Antibody variants against the TusD homolog of Haemophilus influenzae

A methionine on a helix, with a histidine and a tyrosine nearby, marks our site on the sulfurtransferase TusD homolog from Haemophilus influenzae. The binder is an antibody Fv. Nobody has measured binding here; every structure and outcome is a computed prediction.

Here is the target: MRYVIAVKSPIYGKQGAFLAYQFAESLIKKEHEISQIFFFQDGVSNGNALVYPANDEVNLQKHWQMFSITYNVPLHLCVAASQRRGVVDNLTTPTTAHYNLAEGFTIAGLGEFIAASLNADRVITL

And here is the starting design: VH: QVQLVQSGAEVKKPGASVKVSCKGSGYTFEDHPMHWVRQAPGQRLEWIGEIVIGLNLLKYNQKFKGRVTLTVDISASTAYMELSSLRSEDTAVYYCARGIVVGMPKAMDIWGQGTLVTVSS VL: DVVMTQSPLSLPVTPGEPASISCRSSQSLVNSGGQNLLNWYLQKPGQSPQLLIYGASNRGSGVPDRFSGSGSGTDFTLKISRVEAEDVGVYYCMQNIQLTDTFGQGTKVEIK

Modelled complex:
């Protein structure tokens, strides 16, 4: 089946993003497809390169990045949520000196998420 | 200094299995994915699969579905590829190759010397 | 699977002259981040493959400047500005946009 996964949980301090990652990994192991992972609300912190794990936390951002590269699963951050929470790329801001979008993440509009969701068999929010 | 050393040539009969080893040295083994690629005589390179060692993520070419298993022993800095139910068309040189991630584009920067596997009755 | 088509399949060259190899994919190799997921490898006679170009245009470590890659989407080119005798071998393009990575047929570069 084809899935879209929407993640609203912040990368650290709560378990929701880690559970979303484990779910994505399980879907791939069961030979399902994931068309994208969409981060919104507090979930945009998953794509913030300046956010670090505590010593006893896994580096979940590295897990997302390697998962995305390995299985070619897009990692999209909501534009509005990113702007409100200070996650910036060089495409939406003219300065290059102050962007903090992590490698492998893309800031994208709701249109791509809606289109992917309409073509999916399941849309899961975590 | 960075190198991958593979196990020696193998001769197998149809229906058997083969397990090829690939030992990495000169780098932090678990920081890099390991790929496996084969080349039948006179044929193009054919990708078999990938293991992201530190995260244990696996990716297989669907052509080998159910016949290939990729594993690692991190303490020995060694990756393994096992191919089962061998056929004569599996006769090839099998390569391991270290993966790199530079931003998002991935590549295979260091290759093992190759292991010839011959499948004949 | 993404089909990778190289041309020419055989390329006789004269040392000191430029050479150009084409690679075409059956679908776009551009990911959502705008990167082209296309690599070039060289396999010299009797040797393991070696990385030349990754991400369509980036030279691998230790790869001479005479090698350059270009292109986007479905059409890619590897150029050798001045061929040297050591450049003989089979050149492969490879895509990694899908779950199964695939190679082109190879282009055999040899001295005339």
């Amino acid at each position: 089946m084809r899935y879209v996964i929407a993640v609203k949980s912040p990368i650290y301090g709560k378990q929701g993003a880690f559970l979303a990652y484990q779910f994505a990994e399980s879907l791939i192991k069961k030979e399902h497809e994931i068309s994208q992972i969409f981060f919104f609300q507090d979930g945009v912190s998953n794509g913030n390169a300046l956010v670090y794990p505590a010593n006893d936390e896994v580096n979940l951002q590295k897990h997302w990045q390697m998962f995305s590269i390995t299985y070619n699963v897009p990692l999209h951050l909501c534009v509005a949520a990113s702007q409100r929470r200070g996650v910036v790329d060089n495409l939406t801001t003219p300065t290059t000196a102050h962007y903090n979008l992590a490698e492998g993440f893309t800031i994208a509009g709701l249109g791509e998420f809606i289109a992917a969701s309409l073509n999916a068999d399941r849309v899961i929010t975590l | 200094q960075v190198q991958l050393v593979q196990s020696g040539a193998e001769v197998k009969k149809p229906g058997a299995s083969v397990k090829v080893s690939c030992k990495g040295s000169g780098y932090t083994f678990e920081d890099h994915p390991m790929h496996w690629v084969r080349q039948a005589p006179g044929q193009r390179l054919e990708w078999i699969g990938e293991i992201v060692i530190g995260l244990n993520l696996l990716k297989y070419n669907q052509k080998f579905k159910g016949r290939v298993t990729l594993t690692v022993d991190i303490s020995a800095s060694t990756a393994y590829m096992e191919l089962s139910s061998l056929r004569s068309e599996d006769t090839a040189v099998y390569y391991c190759a270290r993966g790199i991630v530079v931003g998002m584009p991935k590549a295979m920067d260091i290759w093992g010397q190759g292991t010839l596997v011959t499948v004949s009755s | 699977d993404v089909v990778m088509t190289q041309s020419p399949l055989s390329l006789p060259v004269t040392p000191g002259e430029p050479a150009s190899i084409s690679c075409r994919s059956s679908q776009s190799l551009v990911n959502s981040g705008g990167q082209n997921l296309l690599n070039w490898y060289l396999q010299k006679p009797g040797q393991s493959p070696q990385l030349l170009i990754y991400g369509a245009s980036n030279r691998g470590s230790g790869v001479p400047d005479r090698f350059s890659g270009s292109g986007s989407g479905t059409d890619f080119t590897l150029k050798i500005s001045r061929v040297e005798a050591e450049d003989v071998g089979v050149y492969y393009c490879m895509q990694n946009i899908q779950l199964t990575d695939t190679f082109g047929q190879g282009t055999k570069v040899e001295i005339k």

Binder residues carry HC or LC, for heavy or light chain, and all others belong to the target. Numbering is sequential along each chain, with no antibody scheme applied. We compare each mutant with the template, the best design so far, and carry mutations forward only when they improve on it.

We begin with HC Lys59Gly. The lysine lies against Thr70 and hydrogen bonds to its backbone. This mutant should bind far less avidly than the template. It yields no reliable model of the complex, plausibly because glycine removes an anchor and loosens the loop.

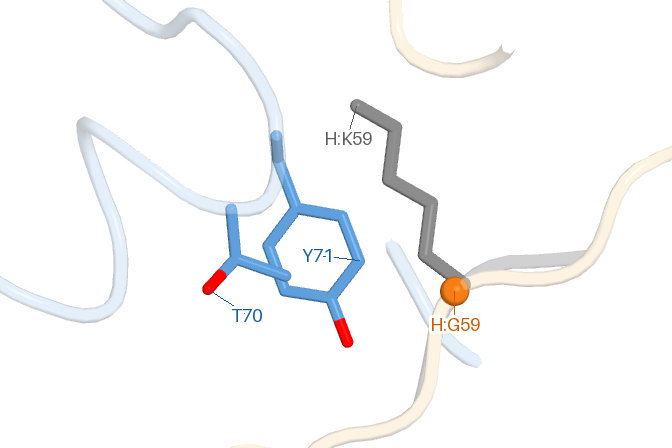
HC Lys59Gly beside target Thr70 and Tyr71, with the old side chain gray, the new one orange and the target blue. Only one of the repeated predictions is pictured each time, with dashes for its possible hydrogen bonds; only those that persist from model to model count as bonds in the text.

HC Met104Leu changes a CDR-H3 residue touching Ile69 and Gly104. Basically, it leaves predicted binding where it was. Leucine keeps Ile69 but gives up Gly104, and LC Leu99 leaves Tyr71, so those lost contacts seem dispensable.

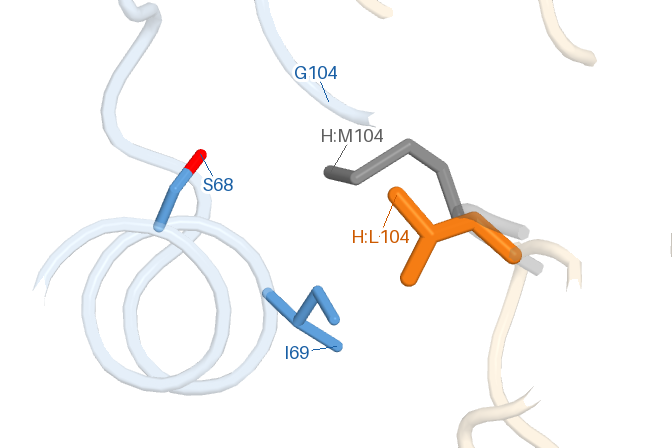
HC Met104Leu near target Ile69 and Gly104.

Now take HC Gly103Asn, HC Met104Phe and HC Lys106Arg together. The glycine grazes Ile69 and Glu103, the methionine meets Ile69 and Gly104, and the lysine rests on Ile69. With these in place, predicted binding falls steeply. No dependable pose emerges. The added bulk may crowd Ile69, but we cannot single out a culprit.

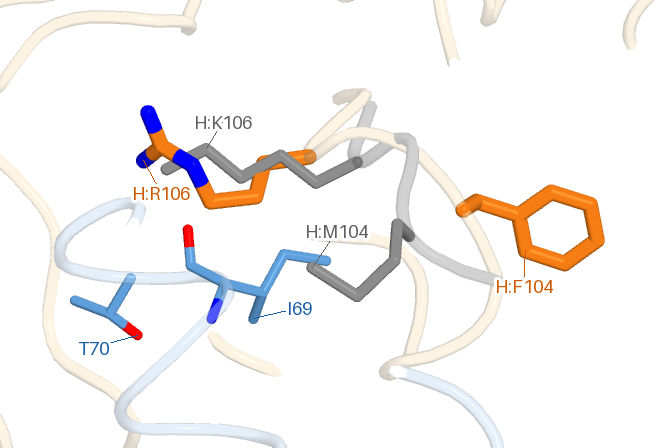
HC Met104Phe and HC Lys106Arg near target Ile69 and Thr70, with the old binder laid onto the new pose.

Next come HC His32Tyr, HC Leu55Phe and LC Gly33Asn. The histidine has no steady partner, the leucine covers His63 and Met66, and the glycine brushes Thr106. This mutant should bind about as avidly as the template. Phenylalanine adds Lys62 and asparagine hydrogen bonds to Thr106, but other contacts with Met66 and Gly104 disappear, perhaps cancelling the gains.

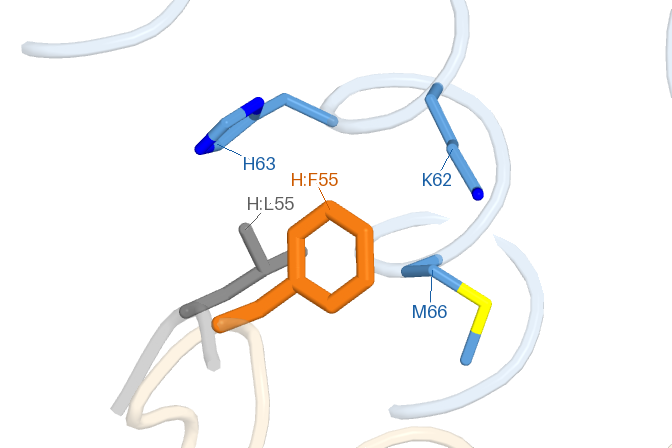
HC Leu55Phe beside target Lys62, His63 and Met66.

What about HC Leu55Phe alone, at that spot over His63 and Met66? It nudges predicted binding slightly upward, and this becomes the template. The ring reaches Lys62 too, and its broader surface probably outweighs HC Val101 slipping off Met66.

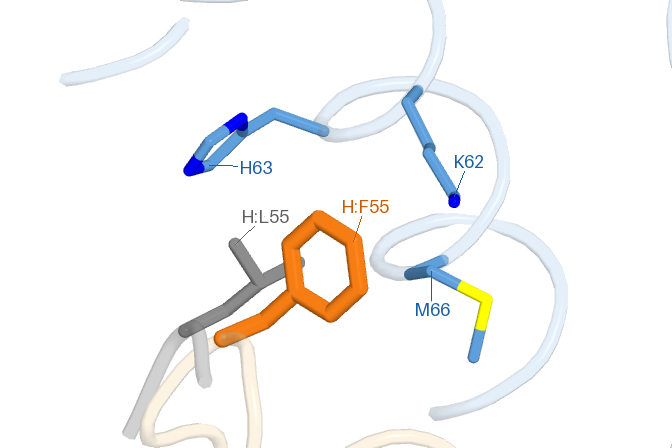
HC Leu55Phe alone, with target Lys62, His63 and Met66.

LC Ser32His replaces a CDR-L1 serine resting on Pro74. With histidine in place, predicted binding falls. It touches Asn72 as well as Pro74, so the contacts offer no obvious explanation.

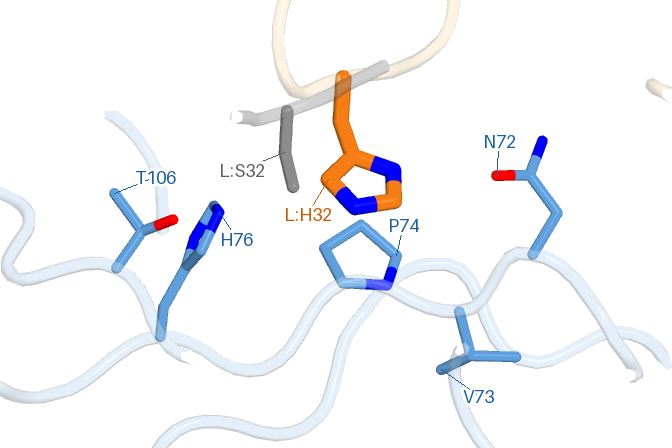
LC Ser32His near target Asn72, Pro74 and His76.

Consider HC Phe55Pro, HC Val101Ile and HC Gly103Asn. The ring spans Lys62, His63 and Met66, the valine sits on Ile69, and the glycine skims Ile69 and Glu103. This mutant should bind less avidly than the template. Proline keeps only His63, isoleucine shifts to Met66, and HC Lys106 leaves Ile69. Thinner packing along the helix is a likely cost.

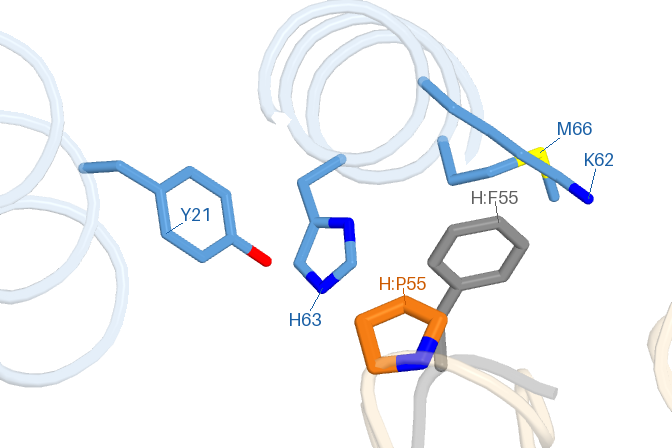
HC Phe55Pro with target Lys62, His63 and Met66.

LC Asn31Leu alters a residue that only just reaches Asn72. Basically, it pushes predicted binding downward. Leucine settles against Asn72 and Pro74, and HC Lys106 gains hydrogen bonds. However, HC Leu57 loses Met66 and HC Lys59 stops packing against Thr70, which may matter more.

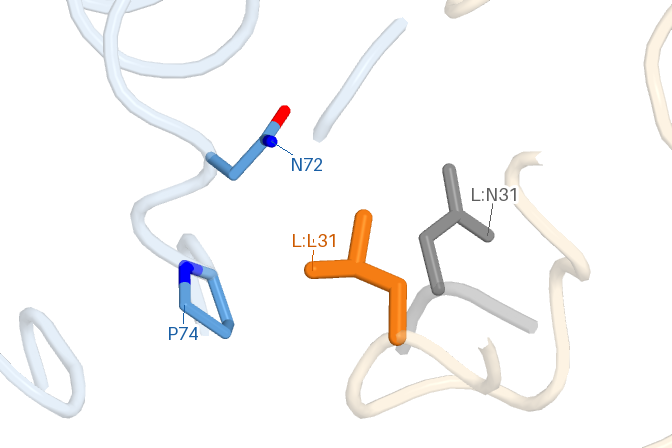
LC Asn31Leu beside target Asn72 and Pro74.

We then pair HC Phe55Leu, over Lys62, His63 and Met66, with LC Ile97Val, where the backbone hydrogen bonds to Asn72. With both in place, modelled binding falls. The backbone bond survives, but leucine misses Lys62. Losing the ring probably contributes, even though HC Asp31 now forms a salt bridge with that lysine.

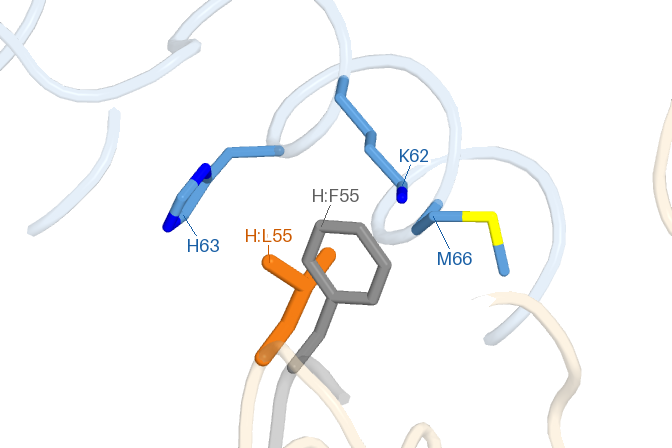
HC Phe55Leu with target Lys62, His63 and Met66.

HC Phe55Asp puts a charge where the ring meets those same residues. This mutant probably binds less avidly, though the prediction is uncertain. Aspartate hydrogen bonds to His63 and touches Met66, but makes no salt bridge with Lys62. A short, charged group may cover this patch poorly.

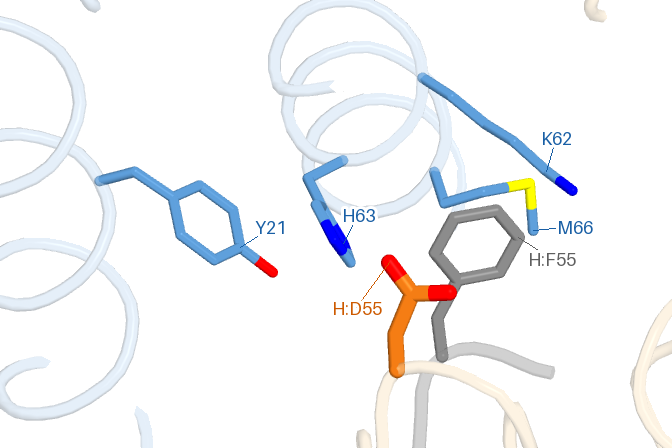
HC Phe55Asp with target Lys62, His63 and Met66.

HC Val52Ser and LC Ile97Asn change a valine lying against Thr70 and the residue whose backbone bonds to Asn72. Basically, they move predicted binding neither way. Both contacts fade, while new backbone hydrogen bonds, from HC Gly103 to Glu103 and LC Ser32 to Thr106, may compensate.

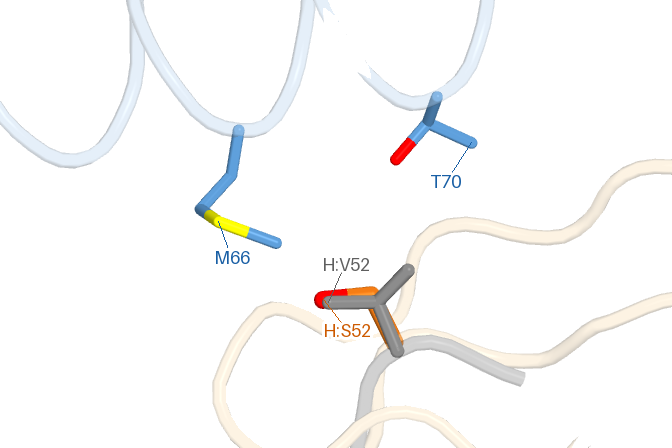
HC Val52Ser near target Met66 and Thr70.

Next are HC Gly54Glu, HC Phe55Ile and HC Gly103Lys. The first position has no stable contact, the second covers Lys62, His63 and Met66, and the third grazes Ile69 and Glu103. With these in place, predicted binding falls. Glutamate forms a salt bridge with Lys62, but isoleucine misses that residue, and packing elsewhere on Met66, Ile69 and Thr70 thins. An exposed charge pair apparently cannot repay that.

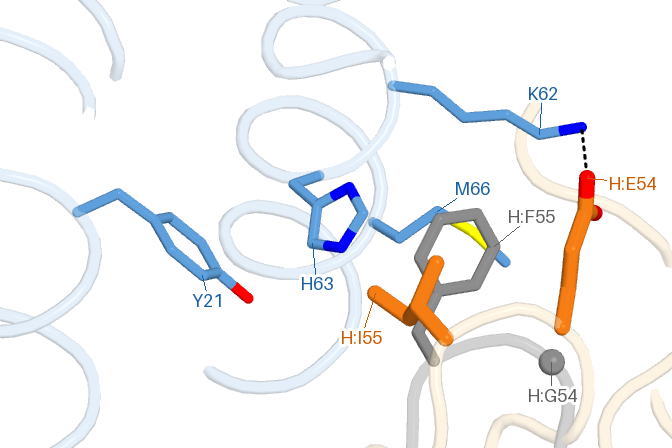
HC Phe55Ile and HC Gly54Glu near target Lys62, His63 and Met66.

HC Val101Met and LC Gly33Ser replace the valine on Ile69 and the glycine brushing Thr106. This mutant should bind less avidly than the template. Serine hydrogen bonds to Thr106, while methionine trades Ile69 for Met66, as isoleucine did. That trade may be costly, though neither mutant isolates it.

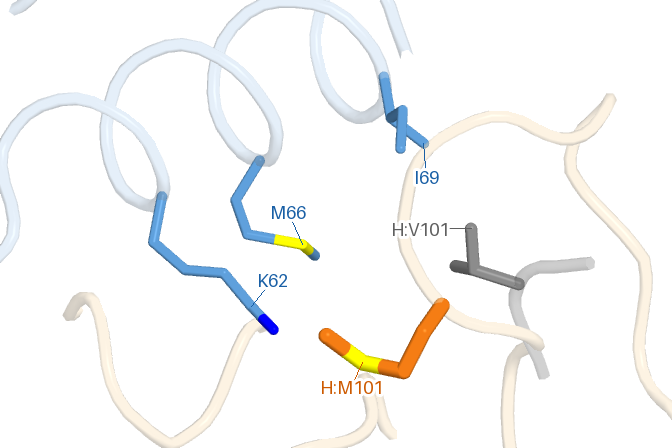
HC Val101Met with target Lys62, Met66 and Ile69.

Now we have HC Thr28Ser, HC Leu58Asp and HC Pro105Gln. Only the leucine has a steady contact, a backbone hydrogen bond to Tyr71. Together they push predicted binding sharply upward, and all three enter the template. Aspartate keeps that bond, and the other two still have no lasting partner. HC Lys59 gains Tyr71 and HC Met104 gains Gln65. The loops may sit better, but the contacts hardly explain so large an effect.

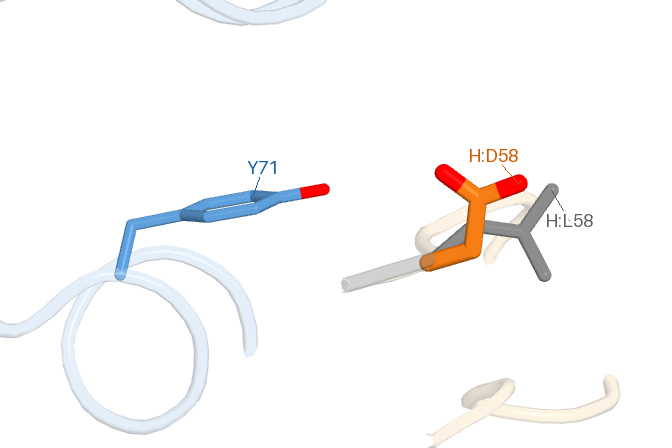
HC Leu58Asp beside target Tyr71.

HC Phe55Val, HC Asp58Glu and LC Ile97Val change the ring over Lys62, His63 and Met66, and the residues whose backbones bond to Tyr71 and Asn72. With these in place, predicted binding stays about level. Both bonds persist, as main-chain bonds can. HC Val55 misses Lys62, so the ring seems not to be essential in this combination.

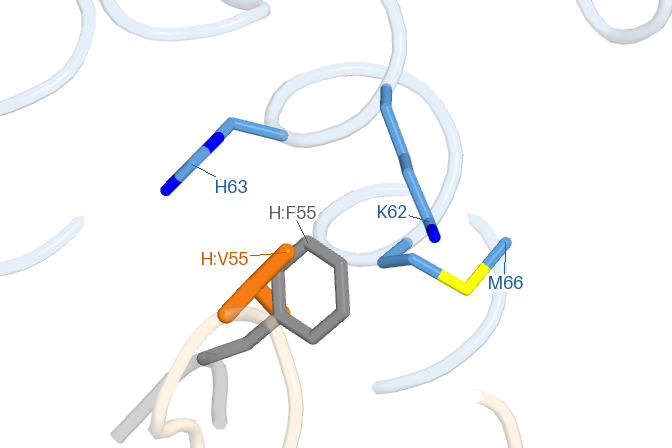
HC Phe55Val with target Lys62, His63 and Met66.

HC Leu57Arg replaces a leucine nestled among Glu25, Met66, Phe67, Thr70 and Tyr71. This mutant should bind far less avidly than the template. Yet arginine keeps those neighbors, forms a salt bridge with Glu25, and hydrogen bonds to Tyr21 and the His63 backbone. Presumably, burying a large charged group in this mostly nonpolar pocket costs more than those bonds return.

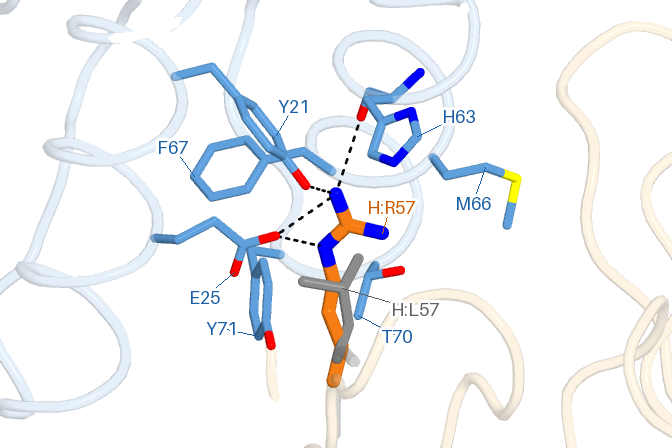
HC Leu57Arg among target Tyr21, Glu25, Met66, Phe67 and Tyr71.

LC Leu99Arg changes a CDR-L3 leucine leaning on Tyr71. Basically, predicted binding goes nowhere. Arginine exchanges that contact for a salt bridge with Glu33 on a target loop, apparently an even trade.

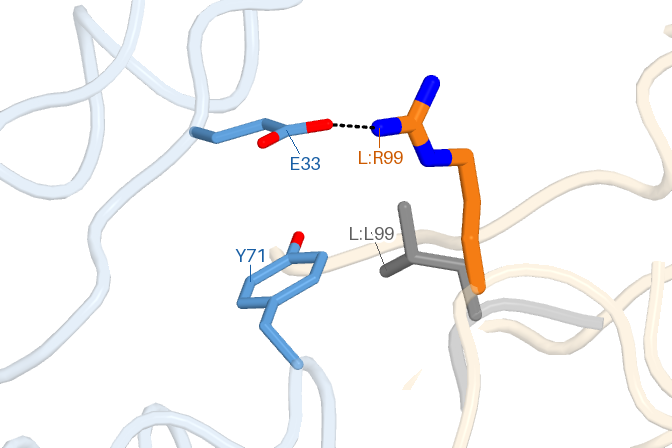
LC Leu99Arg near target Glu33 and Tyr71.

HC Asp58Leu and LC Gln98Gly involve the aspartate whose backbone bonds to Tyr71 and a glutamine without a steady contact. With both in place, predicted binding rises slightly, and this becomes the template. The Tyr71 bond remains and glycine lightly touches Asn72, while HC Leu57 loses Phe67 and LC Leu99 loses Tyr71. Glycine may help its loop settle, and the earlier large gain seems not to require aspartate.

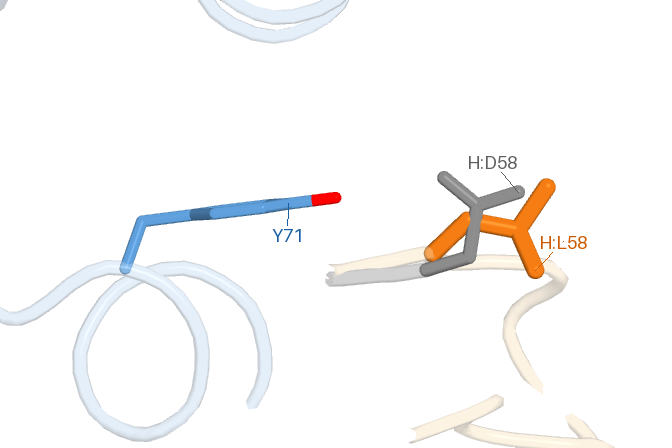
HC Asp58Leu beside target Tyr71.

That mutant is our best overall, predicted to bind far better than the start and modelled with confidence. It carries HC Thr28Ser, HC Leu55Phe, HC Pro105Gln and LC Gln98Gly.

Here is its sequence: VH: QVQLVQSGAEVKKPGASVKVSCKGSGYSFEDHPMHWVRQAPGQRLEWIGEIVIGFNLLKYNQKFKGRVTLTVDISASTAYMELSSLRSEDTAVYYCARGIVVGMQKAMDIWGQGTLVTVSS VL: DVVMTQSPLSLPVTPGEPASISCRSSQSLVNSGGQNLLNWYLQKPGQSPQLLIYGASNRGSGVPDRFSGSGSGTDFTLKISRVEAEDVGVYYCMQNIGLTDTFGQGTKVEIK

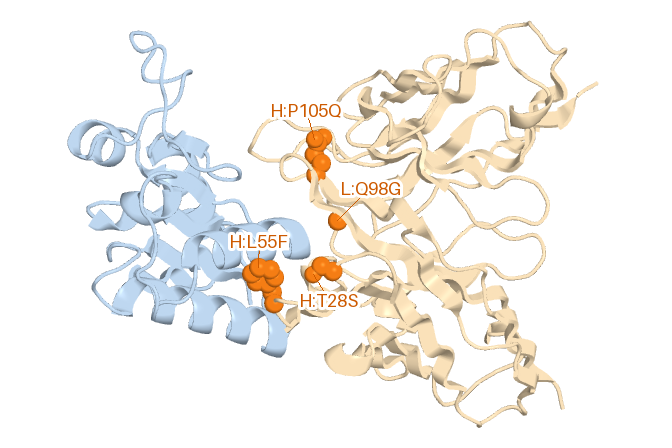
The final complex, with the target pale blue, the binder pale orange and side chains that differ from the start as orange spheres.

So what does this target want? The predictions favor a CDR-H2 that fits closely along the helix from Lys62 to Tyr71. That means leucine at HC 57 in the nonpolar pocket, lysine at HC 59 reaching the Thr70 backbone, and a hydrophobic side chain at HC 55, where phenylalanine has a slight edge. HC 58 and LC 97 bond through their backbones and accept varied side chains.

Around Ile69, the predictions favor valine at HC 101, methionine or leucine at HC 104, and lysine at HC 106. They also favor HC Ser28, HC Gln105 and LC Gly98, although these appear only alongside other mutations. They argue against arginine at HC 57, glycine at HC 59, several enlargements at once in CDR-H3, and leucine at LC 31 or histidine at LC 32. An extra hydrogen bond or salt bridge is not by itself a reason to expect tighter binding.